A binder at this site must cover exposed nonpolar groups while accommodating the charged side chains and bare backbone around them. The target is a GHMP kinase N-terminal domain-containing protein from Bacillota, and the binder is an antibody Fv. No design here has been made or assayed, so all structures and outcomes are computed.

Target sequence: MYRVKVPATSANMGPGFDCMGVALDIYNTVAAEEIPEGLVIENHGRDAGLIGKDDSNLIYKAMKTVFEKVGYIPAGLKITSYNEIPVARGLGSSAASTAAGLILANAMTG

Starting antibody: VH: EVQLVESGGGLVKPGGSLKLSCAASGFEFKKSAMSWVRQTPEKRLEWVAMIWTDGSLIYYPDSVKGRFTISRDNAKNTLYLQMSSLRSEDTAMYYCARHRHRTGFDYWGQGTLVTVSS VL: DIQMTQSPASQSASLGESVTITCLASQTIRDRLAWYQQKPGKSPQLLIYAADKLADGVPSRFSGSGSGTKFSFKISSLQAEDFVSYYCQQTRFAPFTFGGGTKLEIK

Computed backbone of the complex, before any changes:
């Protein structure tokens, strides 16, 4: 099992060059593991019902990008997320999901 | 009981085309990654195609890339291999195989023979 | 591409003896190695997966070991039905290459 914790980020801090990038103290935690067969996506926490459980899932899509690049196939895949980051609120939920998927797939493939 | 049954093999001339089928039963086909593997007359085993459960990941070795197309129909529990621009070196017994968790292919069909000869 | 070098290509042995077959990978494949048995006229059958794990229904006289680049497959106390062909395969990265095979012949 591989696990990663990714923070929310401010994507809309404004146009000023003095605006510091801020990692917020809000996180999504994502775990991935190989399973004997199938695809299982479990979403927990904030806005879990808004997050897809199919091939539109951003974590899954990011993982597949890595798998395609290295020629890797899991027999089956289970993705479990525990979310604190609100979806579609400018807090980097999509970026966090993409980063989590890339990190997890890179760890699974080496 | 898991069963994989290949069909569609035969004699074809170089440059020809052939479509192989593999009928699957006894397991949840849609949850398994599937491969085609061939065995040459010299008894070498060569992996030739793989398709992920939903068809979103597909791999080929360079020797068949651009000439072979793997596909699956999860409603019919059937795996396919469309072969085009066939060459004499494609002569082999073609097996359908199911991927095991982590490593290996745990079930293989009986194979279907493809002979490419002028 | 990951090359799999399997040795020996053939080996003679007597009933009740033990034999060891090796596979070398050209780069690390961690534990992503399988061993197959193939009887004449039949398709391959999985014996060992994940380098050292017995597939269901496989007798305990078969064993595998190794990780990284060097892998061994051992048959203890050879039975008459064991004098057939054996192949290794890496499944870490496509193309999922096989070893060249080992034909085991009765002495």
């Amino acid at each position: 099992m591989y696990r990663v914790k990714v923070p929310a980020t401010s994507a809309n801090m404004g146009p000023g060059f003095d605006c510091m990038g801020v990692a917020l103290d809000i996180y999504n935690t994502v775990a991935a593991e190989e399973i004997p067969e199938g695809l299982v996506i479990e979403n927990h926490g904030r806005d879990a019902g808004l997050i897809g459980k199919d091939d539109s899932n951003l974590i899954y899509k990011a993982m597949k990008t890595v798998f395609e690049k290295v020629g890797y196939i899991p027999a089956g895949l289970k993705i479990t997320s525990y979310n604190e980051i609100p979806v579609a609120r400018g807090l980097g939920s999509s970026a966090a999901s993409t980063a989590a998927g890339l990190i997890l797939a890179n760890a699974m493939t080496g | 009981e898991v069963q994989l049954v290949e069909s569609g093999g035969g004699l074809v001339k170089p440059g020809g085309s052939l479509k192989l089928s593999c009928a699957a039963s006894g397991f949840e086909f849609k949850k398994s990654a599937m491969s085609w593997v061939r065995q040459t007359p010299e008894k070498r085993l060569e992996w030739v195609a793989m398709i992920w459960t939903d068809g979103s990941l597909i791999y080929y070795p360079d020797s068949v890339k651009g000439r072979f197309t793997i596909s699956r129909d999860n409603a019919k529990n059937t795996l396919y291999l469309q072969m085009s621009s066939l060459r004499s070196e494609d002569t082999a017994m073609y097996y359908c195989a199911r991927h095991r968790h982590r490593t290996g292919f745990d079930y293989w069909g009986q194979g279907t023979l493809v002979t490419v000869s002028s | 591409d990951i090359q799999m070098t399997q040795s020996p290509a053939s080996q003679s042995a007597s009933l009740g003896e033990s034999v060891t077959i090796t596979c070398l990978a050209s780069q690390t494949i961690r534990d992503r190695l399988a061993w197959y048995q193939q009887k004449p006229g039949k398709s391959p059958q999985l014996l060992i997966y994940a380098a050292d794990k017995l597939a269901d229904g496989v007798p305990s006289r078969f064993s595998g070991s190794g990780s990284g680049t060097k892998f061994s497959f051992k048959i203890s106390s050879l039975q008459a039905e064991d004098f057939v062909s054996y192949y290794c395969q890496q499944t870490r990265f496509a193309p999922f290459t096989f070893g060249g095979g080992t034909k085991l012949e009765i002495k």

Heavy- and light-chain residues carry the prefixes H: and L:, and target residues have none. Numbering is sequential along each chain, not by an antibody scheme.

The site centers on the target loop from G71 to A75, flanked by a helix bearing Y60, K64 and F67 and by an acidic stretch from E34 to E37. Each variant is built from the best design so far and compared with it.

## Variant 1: H:R102P

H:R102, in CDR-H3, has no steady contact with the target. Its replacement by proline is modeled here, and it appears to enhance binding.

Proline makes no steady contact either, but H:R100 now meets E37 and H:H101 forms a backbone hydrogen bond with P36. Proline restricts the backbone and may hold these neighbors in a useful position. The mutation is carried forward.

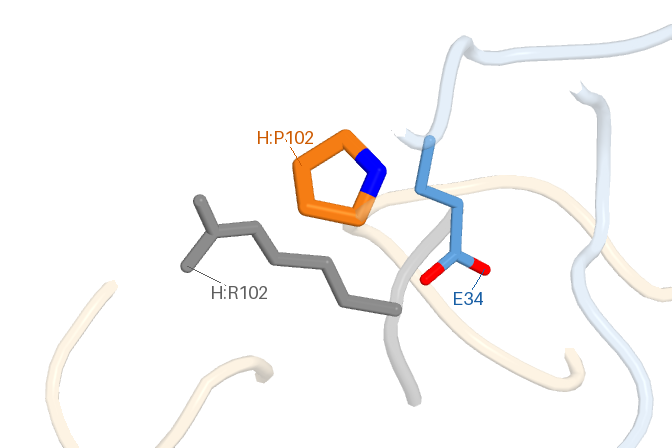
H:R102P near E34, with the old side chain in gray, the new one in orange and target residues in blue. In every panel, a dashed line is a polar contact in that particular model; a bond that most other predictions lack is treated as absent in the text.

## Variant 2: H:H101F

H:H101 lies against E34, I35 and P36, with its backbone bonded to P36. If it becomes phenylalanine, binding is likely to be comparable.

The new ring keeps these contacts, suggesting that histidine's polar nitrogens are dispensable. Histidine stays.

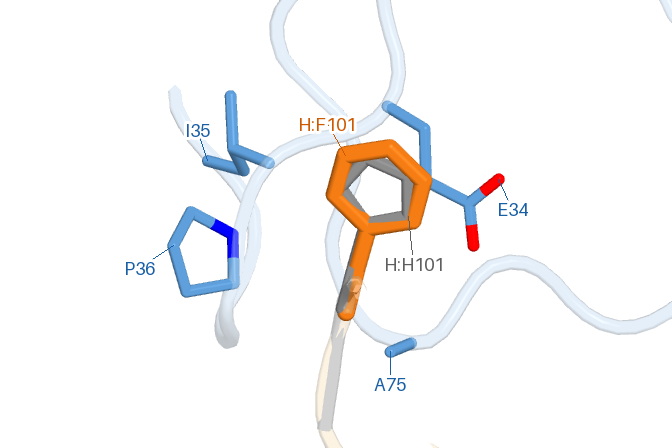
H:H101F with target E34, I35, P36 and A75.

## Variant 3: L:F93M

L:F93, in CDR-L3, rests against Y72 and T109. For methionine here, predicted binding is steady.

Methionine only grazes G71, while L:R32 loses its hydrogen bond to Y72 and L:F96 leaves I73. The contacts do not explain why these losses are tolerated. The mutation is not kept.

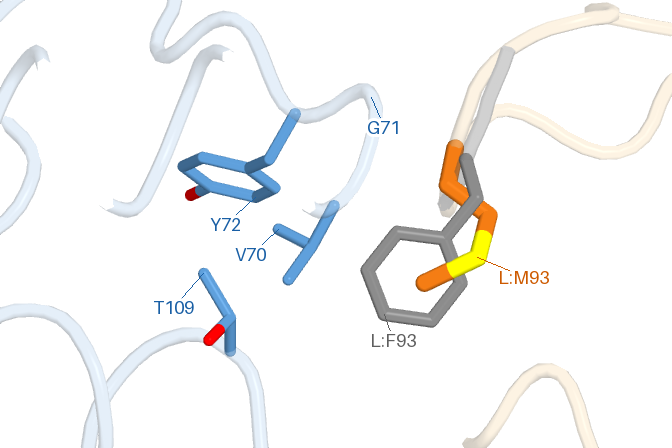
L:F93M with target V70, G71, Y72 and T109.

## Variant 4: H:H99Y

H:H99, in CDR-H3, only brushes I73 and A75. The prediction flags an affinity gain for tyrosine in its place.

Tyrosine makes fuller contact with both residues, and its larger ring probably fills space over this nonpolar patch. H:H99Y joins H:R102P in the best design so far.

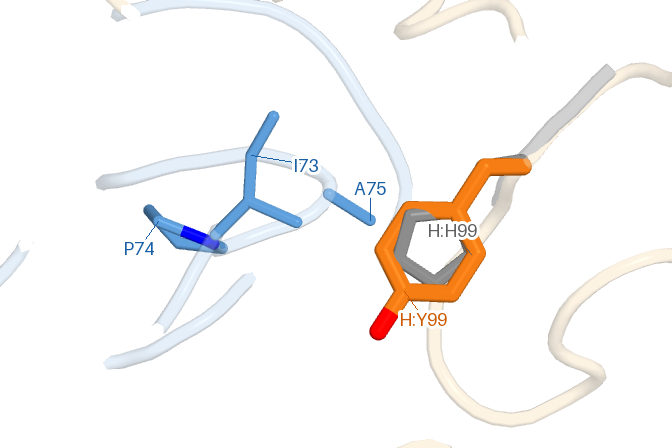
H:H99Y with target I73, P74 and A75.

## Variant 5: L:F96L

L:F96, in CDR-L3, touches I73. Leucine, when modeled here, appears to leave binding unaffected.

It also reaches I73, so an aliphatic side chain seems able to do the ring's job. Phenylalanine remains.

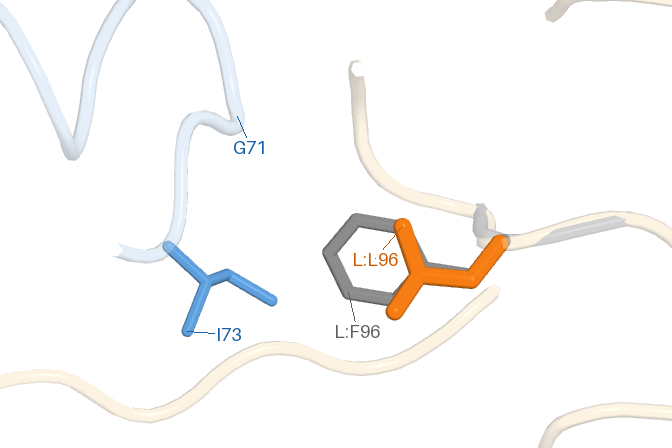
L:F96L with target G71 and I73.

## Variant 6: L:F93L

L:F93 now contacts V70, Y72 and T109. If leucine is substituted, binding is expected to be much the same.

Of those partners, leucine keeps only Y72. H:H101 gains a hydrogen bond to E34 and L:R32 loses its bond to Y72, changes that may offset each other. The variant is set aside.

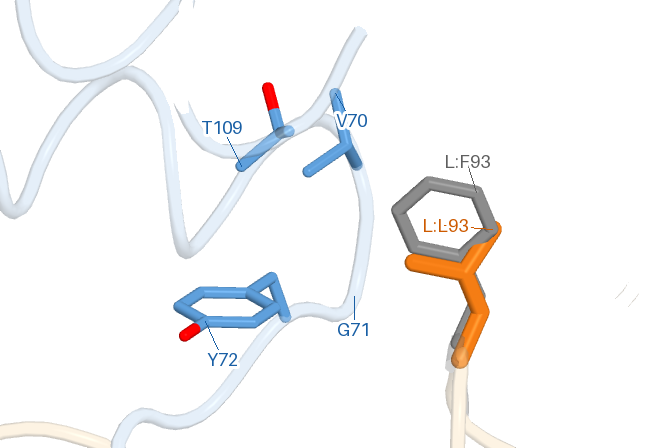
L:F93L with target V70, G71, Y72 and T109.

## Variant 7: H:T53F and L:R92L

H:T53, in CDR-H2, skims G38, while L:R92, in CDR-L3, hydrogen-bonds to the backbone of T109. For phenylalanine and leucine in these respective positions, predicted binding is higher.

H:F53 covers G38 and L39, and L:L92 settles against Y72. H:W52 also gains contact with K64, and H:D54 is no longer near the like charge of D55, although H:Y99 loses I73. Added nonpolar contact and reduced repulsion could both help, but neither mutation can be credited alone. Both are carried forward.

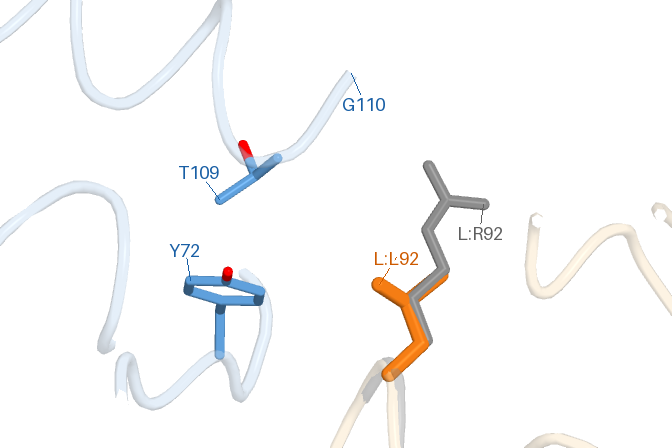
L:R92L with target Y72, T109 and G110.

## Variant 8: H:F53L and H:Y59I

H:F53 covers G38 and L39. H:Y59, also in CDR-H2, lies along E68, G71, Y72 and I73 and hydrogen-bonds to the backbone of F67 and Y72. With leucine at the first position and isoleucine at the second, the prediction flags an affinity loss.

Leucine keeps only G38, and isoleucine only G71 and I73. H:W52 also exchanges several contacts, losing its bond to the P74 backbone and gaining one to Y60. Isoleucine cannot replace tyrosine's hydrogen bonds, a plausible cause, though the pairing leaves this uncertain. Neither mutation is kept.

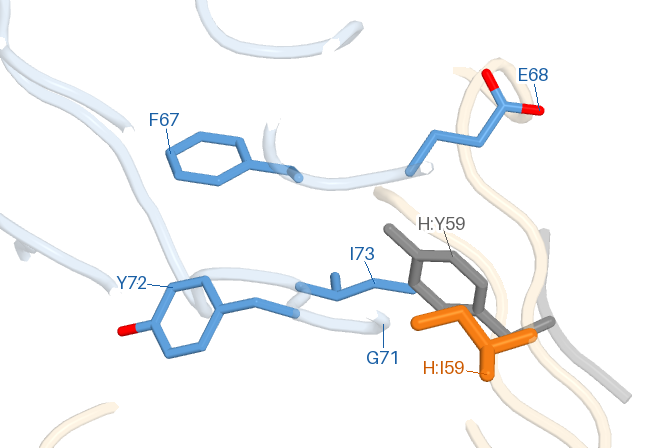
H:Y59I with target F67, E68, G71, Y72 and I73.

## Variant 9: H:F53H

The phenyl ring of H:F53 spans G38 and L39. Histidine is modeled in its place and appears to make little difference to binding.

It retains G38 but not L39, so the L39 contact seems nonessential. This points tentatively to H:Y59I as the greater liability in variant 8. H:F53 is retained.

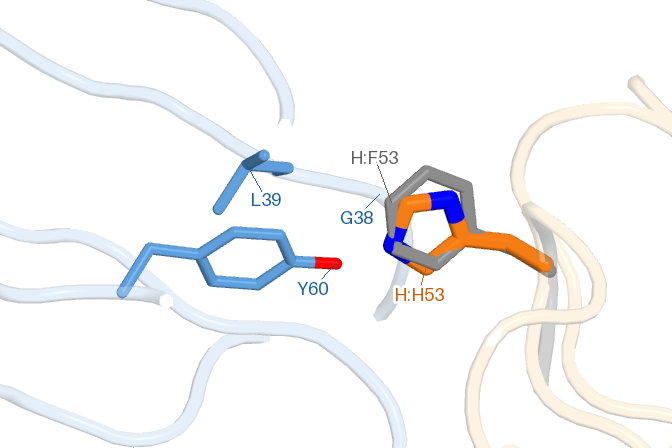
H:F53H with target G38, L39 and Y60.

## Variant 10: H:H101D

H:H101 still lies along E34, I35 and P36. If aspartate is introduced, binding is likely to be poorer.

Aspartate brings a negative charge near E34, loses the backbone bond to P36 and contacts P74 and A75 instead. H:Y99 gains contacts with I73, but H:Y59 loses that residue and L:R32 loses its bond to Y72. Since phenylalanine is tolerated here, charge repulsion and loss of the ring are the likely causes. The mutation is dropped.

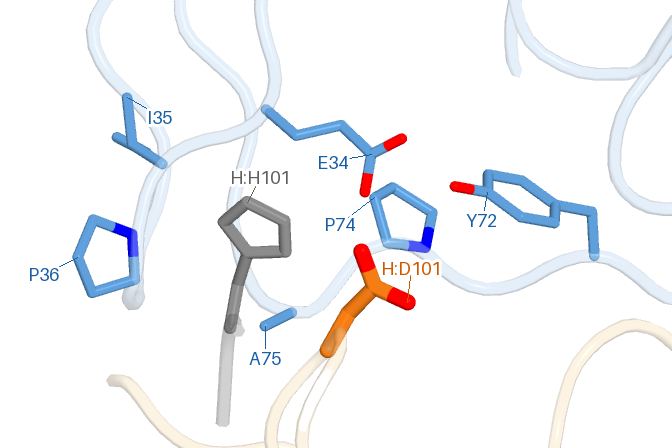
H:H101D with target E34, I35, P36, Y72, P74 and A75.

## Variant 11: L:L92I

L:L92 sits against Y72. For its isomer isoleucine, computed binding holds steady.

Isoleucine makes only glancing contact with G71 and Y72, suggesting that a close fit is not critical here. Leucine stays.

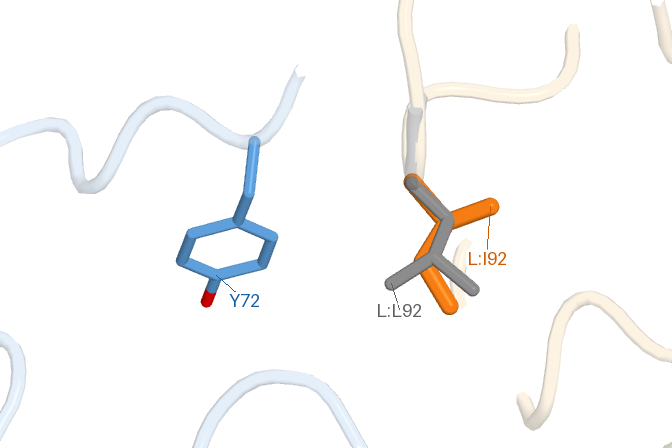
L:L92I with target Y72.

## Variant 12: H:F53P

H:F53 provides cover for G38 and L39. The model flags proline at this position for a loss of affinity.

Proline has no steady target contact, and the changes spread: H:W52 loses I73, H:L57 loses contact with F67, H:Y59 draws away from Y72 and H:D54 again approaches D55. New hydrogen bonds from H:S32 to E37 and from H:Y99 to the I73 backbone apparently do not compensate. Proline probably distorts CDR-H2, and it is not adopted.

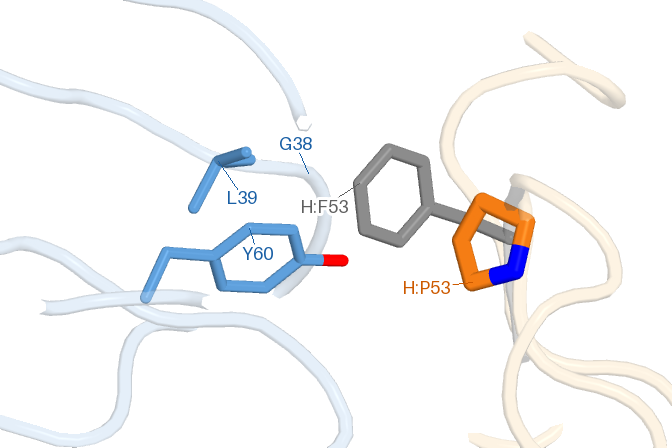
H:F53P with target G38, L39 and Y60.

## Variant 13: L:F93R

L:F93 meets V70, Y72 and T109. Modeling a charged arginine here appears to leave binding unchanged.

Arginine merely brushes V70, G71 and Y72. L:L92 loses Y72, while H:Y99 regains I73. The position may be exposed enough to leave a charge in water. The best design so far stands.

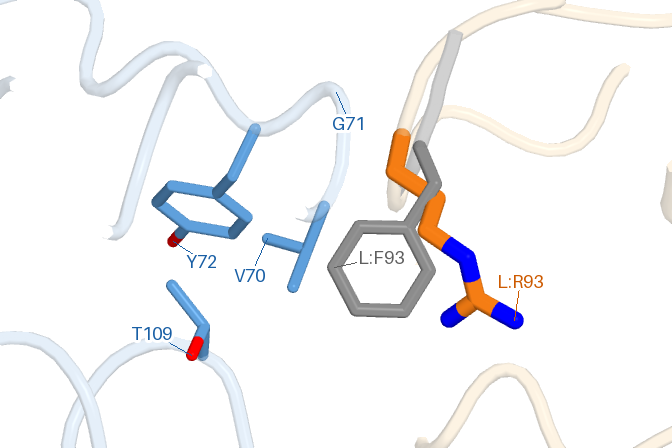
L:F93R with target V70, G71, Y72 and T109.

## Variant 14: H:G55S and L:F93L

H:G55, in CDR-H2, has no steady target contact, while L:F93 touches V70, Y72 and T109. If they become serine and leucine, respectively, binding is expected to be comparable.

Serine also stays clear of the target, and leucine keeps V70 and Y72. Given the neutral result for L:F93L in variant 6, both mutations are probably tolerated. Neither is carried forward.

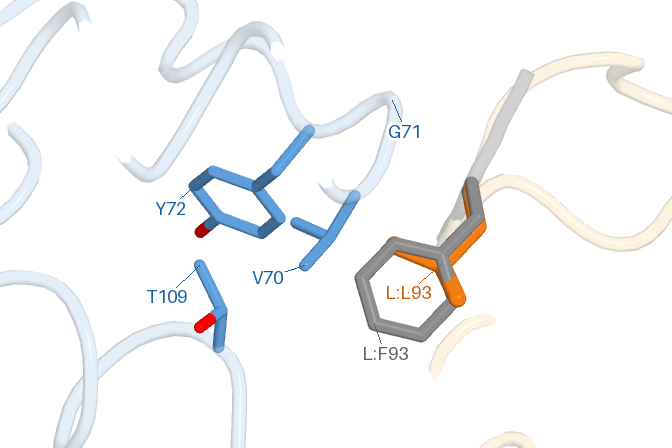
L:F93L, from the paired variant, with target V70, G71, Y72 and T109.

## Variant 15: L:F93Q

The ring of L:F93 again starts against V70, Y72 and T109. For polar, uncharged glutamine, predicted binding stays level.

Glutamine only grazes V70 and G71. H:S56 loses some contact with K64 and L:L92 leaves Y72, while H:Y99 gains I73. As with the other replacements, the ring's contacts seem to contribute little. The mutation is not kept.

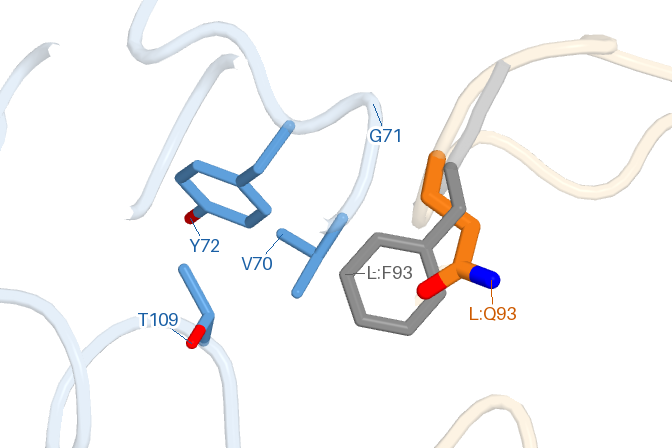
L:F93Q with target V70, G71, Y72 and T109.

## Variant 16: H:H101F

H:H101 retains its contacts with E34, I35 and P36, now in a design that includes the mutations of variants 4 and 7. The prediction flags phenylalanine as making no real difference to affinity.

Those contacts and the backbone bond to P36 persist, as in variant 2, so the two rings again seem interchangeable. Histidine remains.

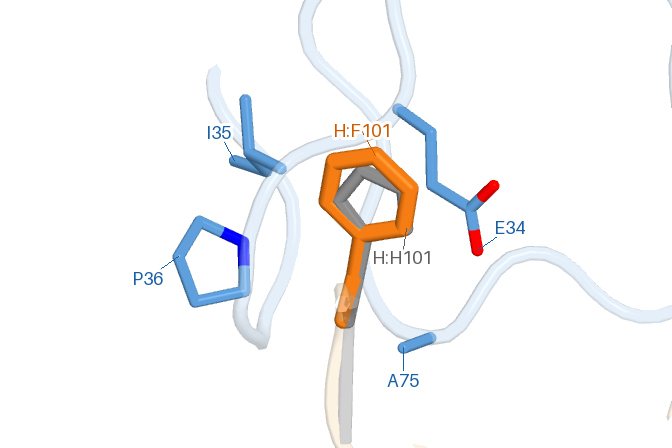
H:H101F in the later design, with target E34, I35, P36 and A75.

## What the target asks of a binder

The best design overall is variant 7, carrying H:T53F, H:H99Y, H:R102P and L:R92L. It is predicted to bind far better than the starting antibody, and its interface is modeled with confidence.

Final antibody: VH: EVQLVESGGGLVKPGGSLKLSCAASGFEFKKSAMSWVRQTPEKRLEWVAMIWFDGSLIYYPDSVKGRFTISRDNAKNTLYLQMSSLRSEDTAMYYCARYRHPTGFDYWGQGTLVTVSS VL: DIQMTQSPASQSASLGESVTITCLASQTIRDRLAWYQQKPGKSPQLLIYAADKLADGVPSRFSGSGSGTKFSFKISSLQAEDFVSYYCQQTLFAPFTFGGGTKLEIK

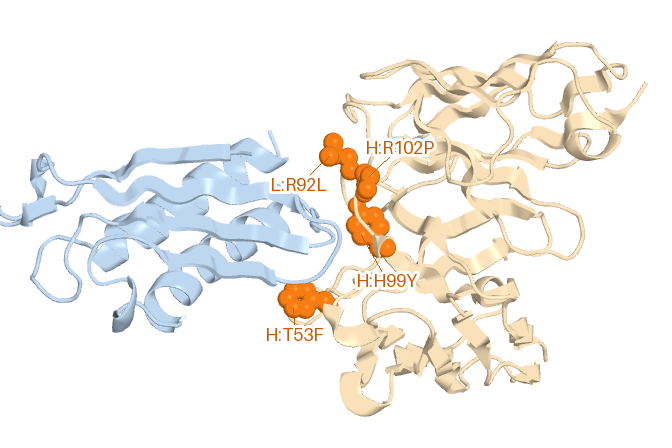
The final complex, with the target in pale blue, the binder in pale orange and side chains that differ from the start as orange spheres.

The predictions favor nonpolar cover for the central loop. H:M50, H:W52, H:Y59 and L:F96 surround I73, with leucine an acceptable substitute for L:F96, and H:Y99 is preferred to histidine beside A75. H:W52 and H:L57 extend the contact onto the helix. Hydrogen bonds to the target backbone come from H:W52, H:Y59, H:K31 and L:A94, among others. Of these, only H:Y59 is varied, and only in a pair, but keeping its tyrosine is the cautious choice.

Along the acidic stretch, the favored design places positive charge in salt bridges, L:R32 with E34 and H:R100 with E37. A histidine or phenylalanine ring suits H:101, supported by proline at H:102. Either ring also serves at H:53 beside G38, and leucine or isoleucine serves at L:92 beside Y72. L:93 accepts nonpolar, polar and positively charged side chains with no predicted gain.

The predictions argue against a negative charge at H:101, proline at H:53, and the combination of H:F53L with H:Y59I.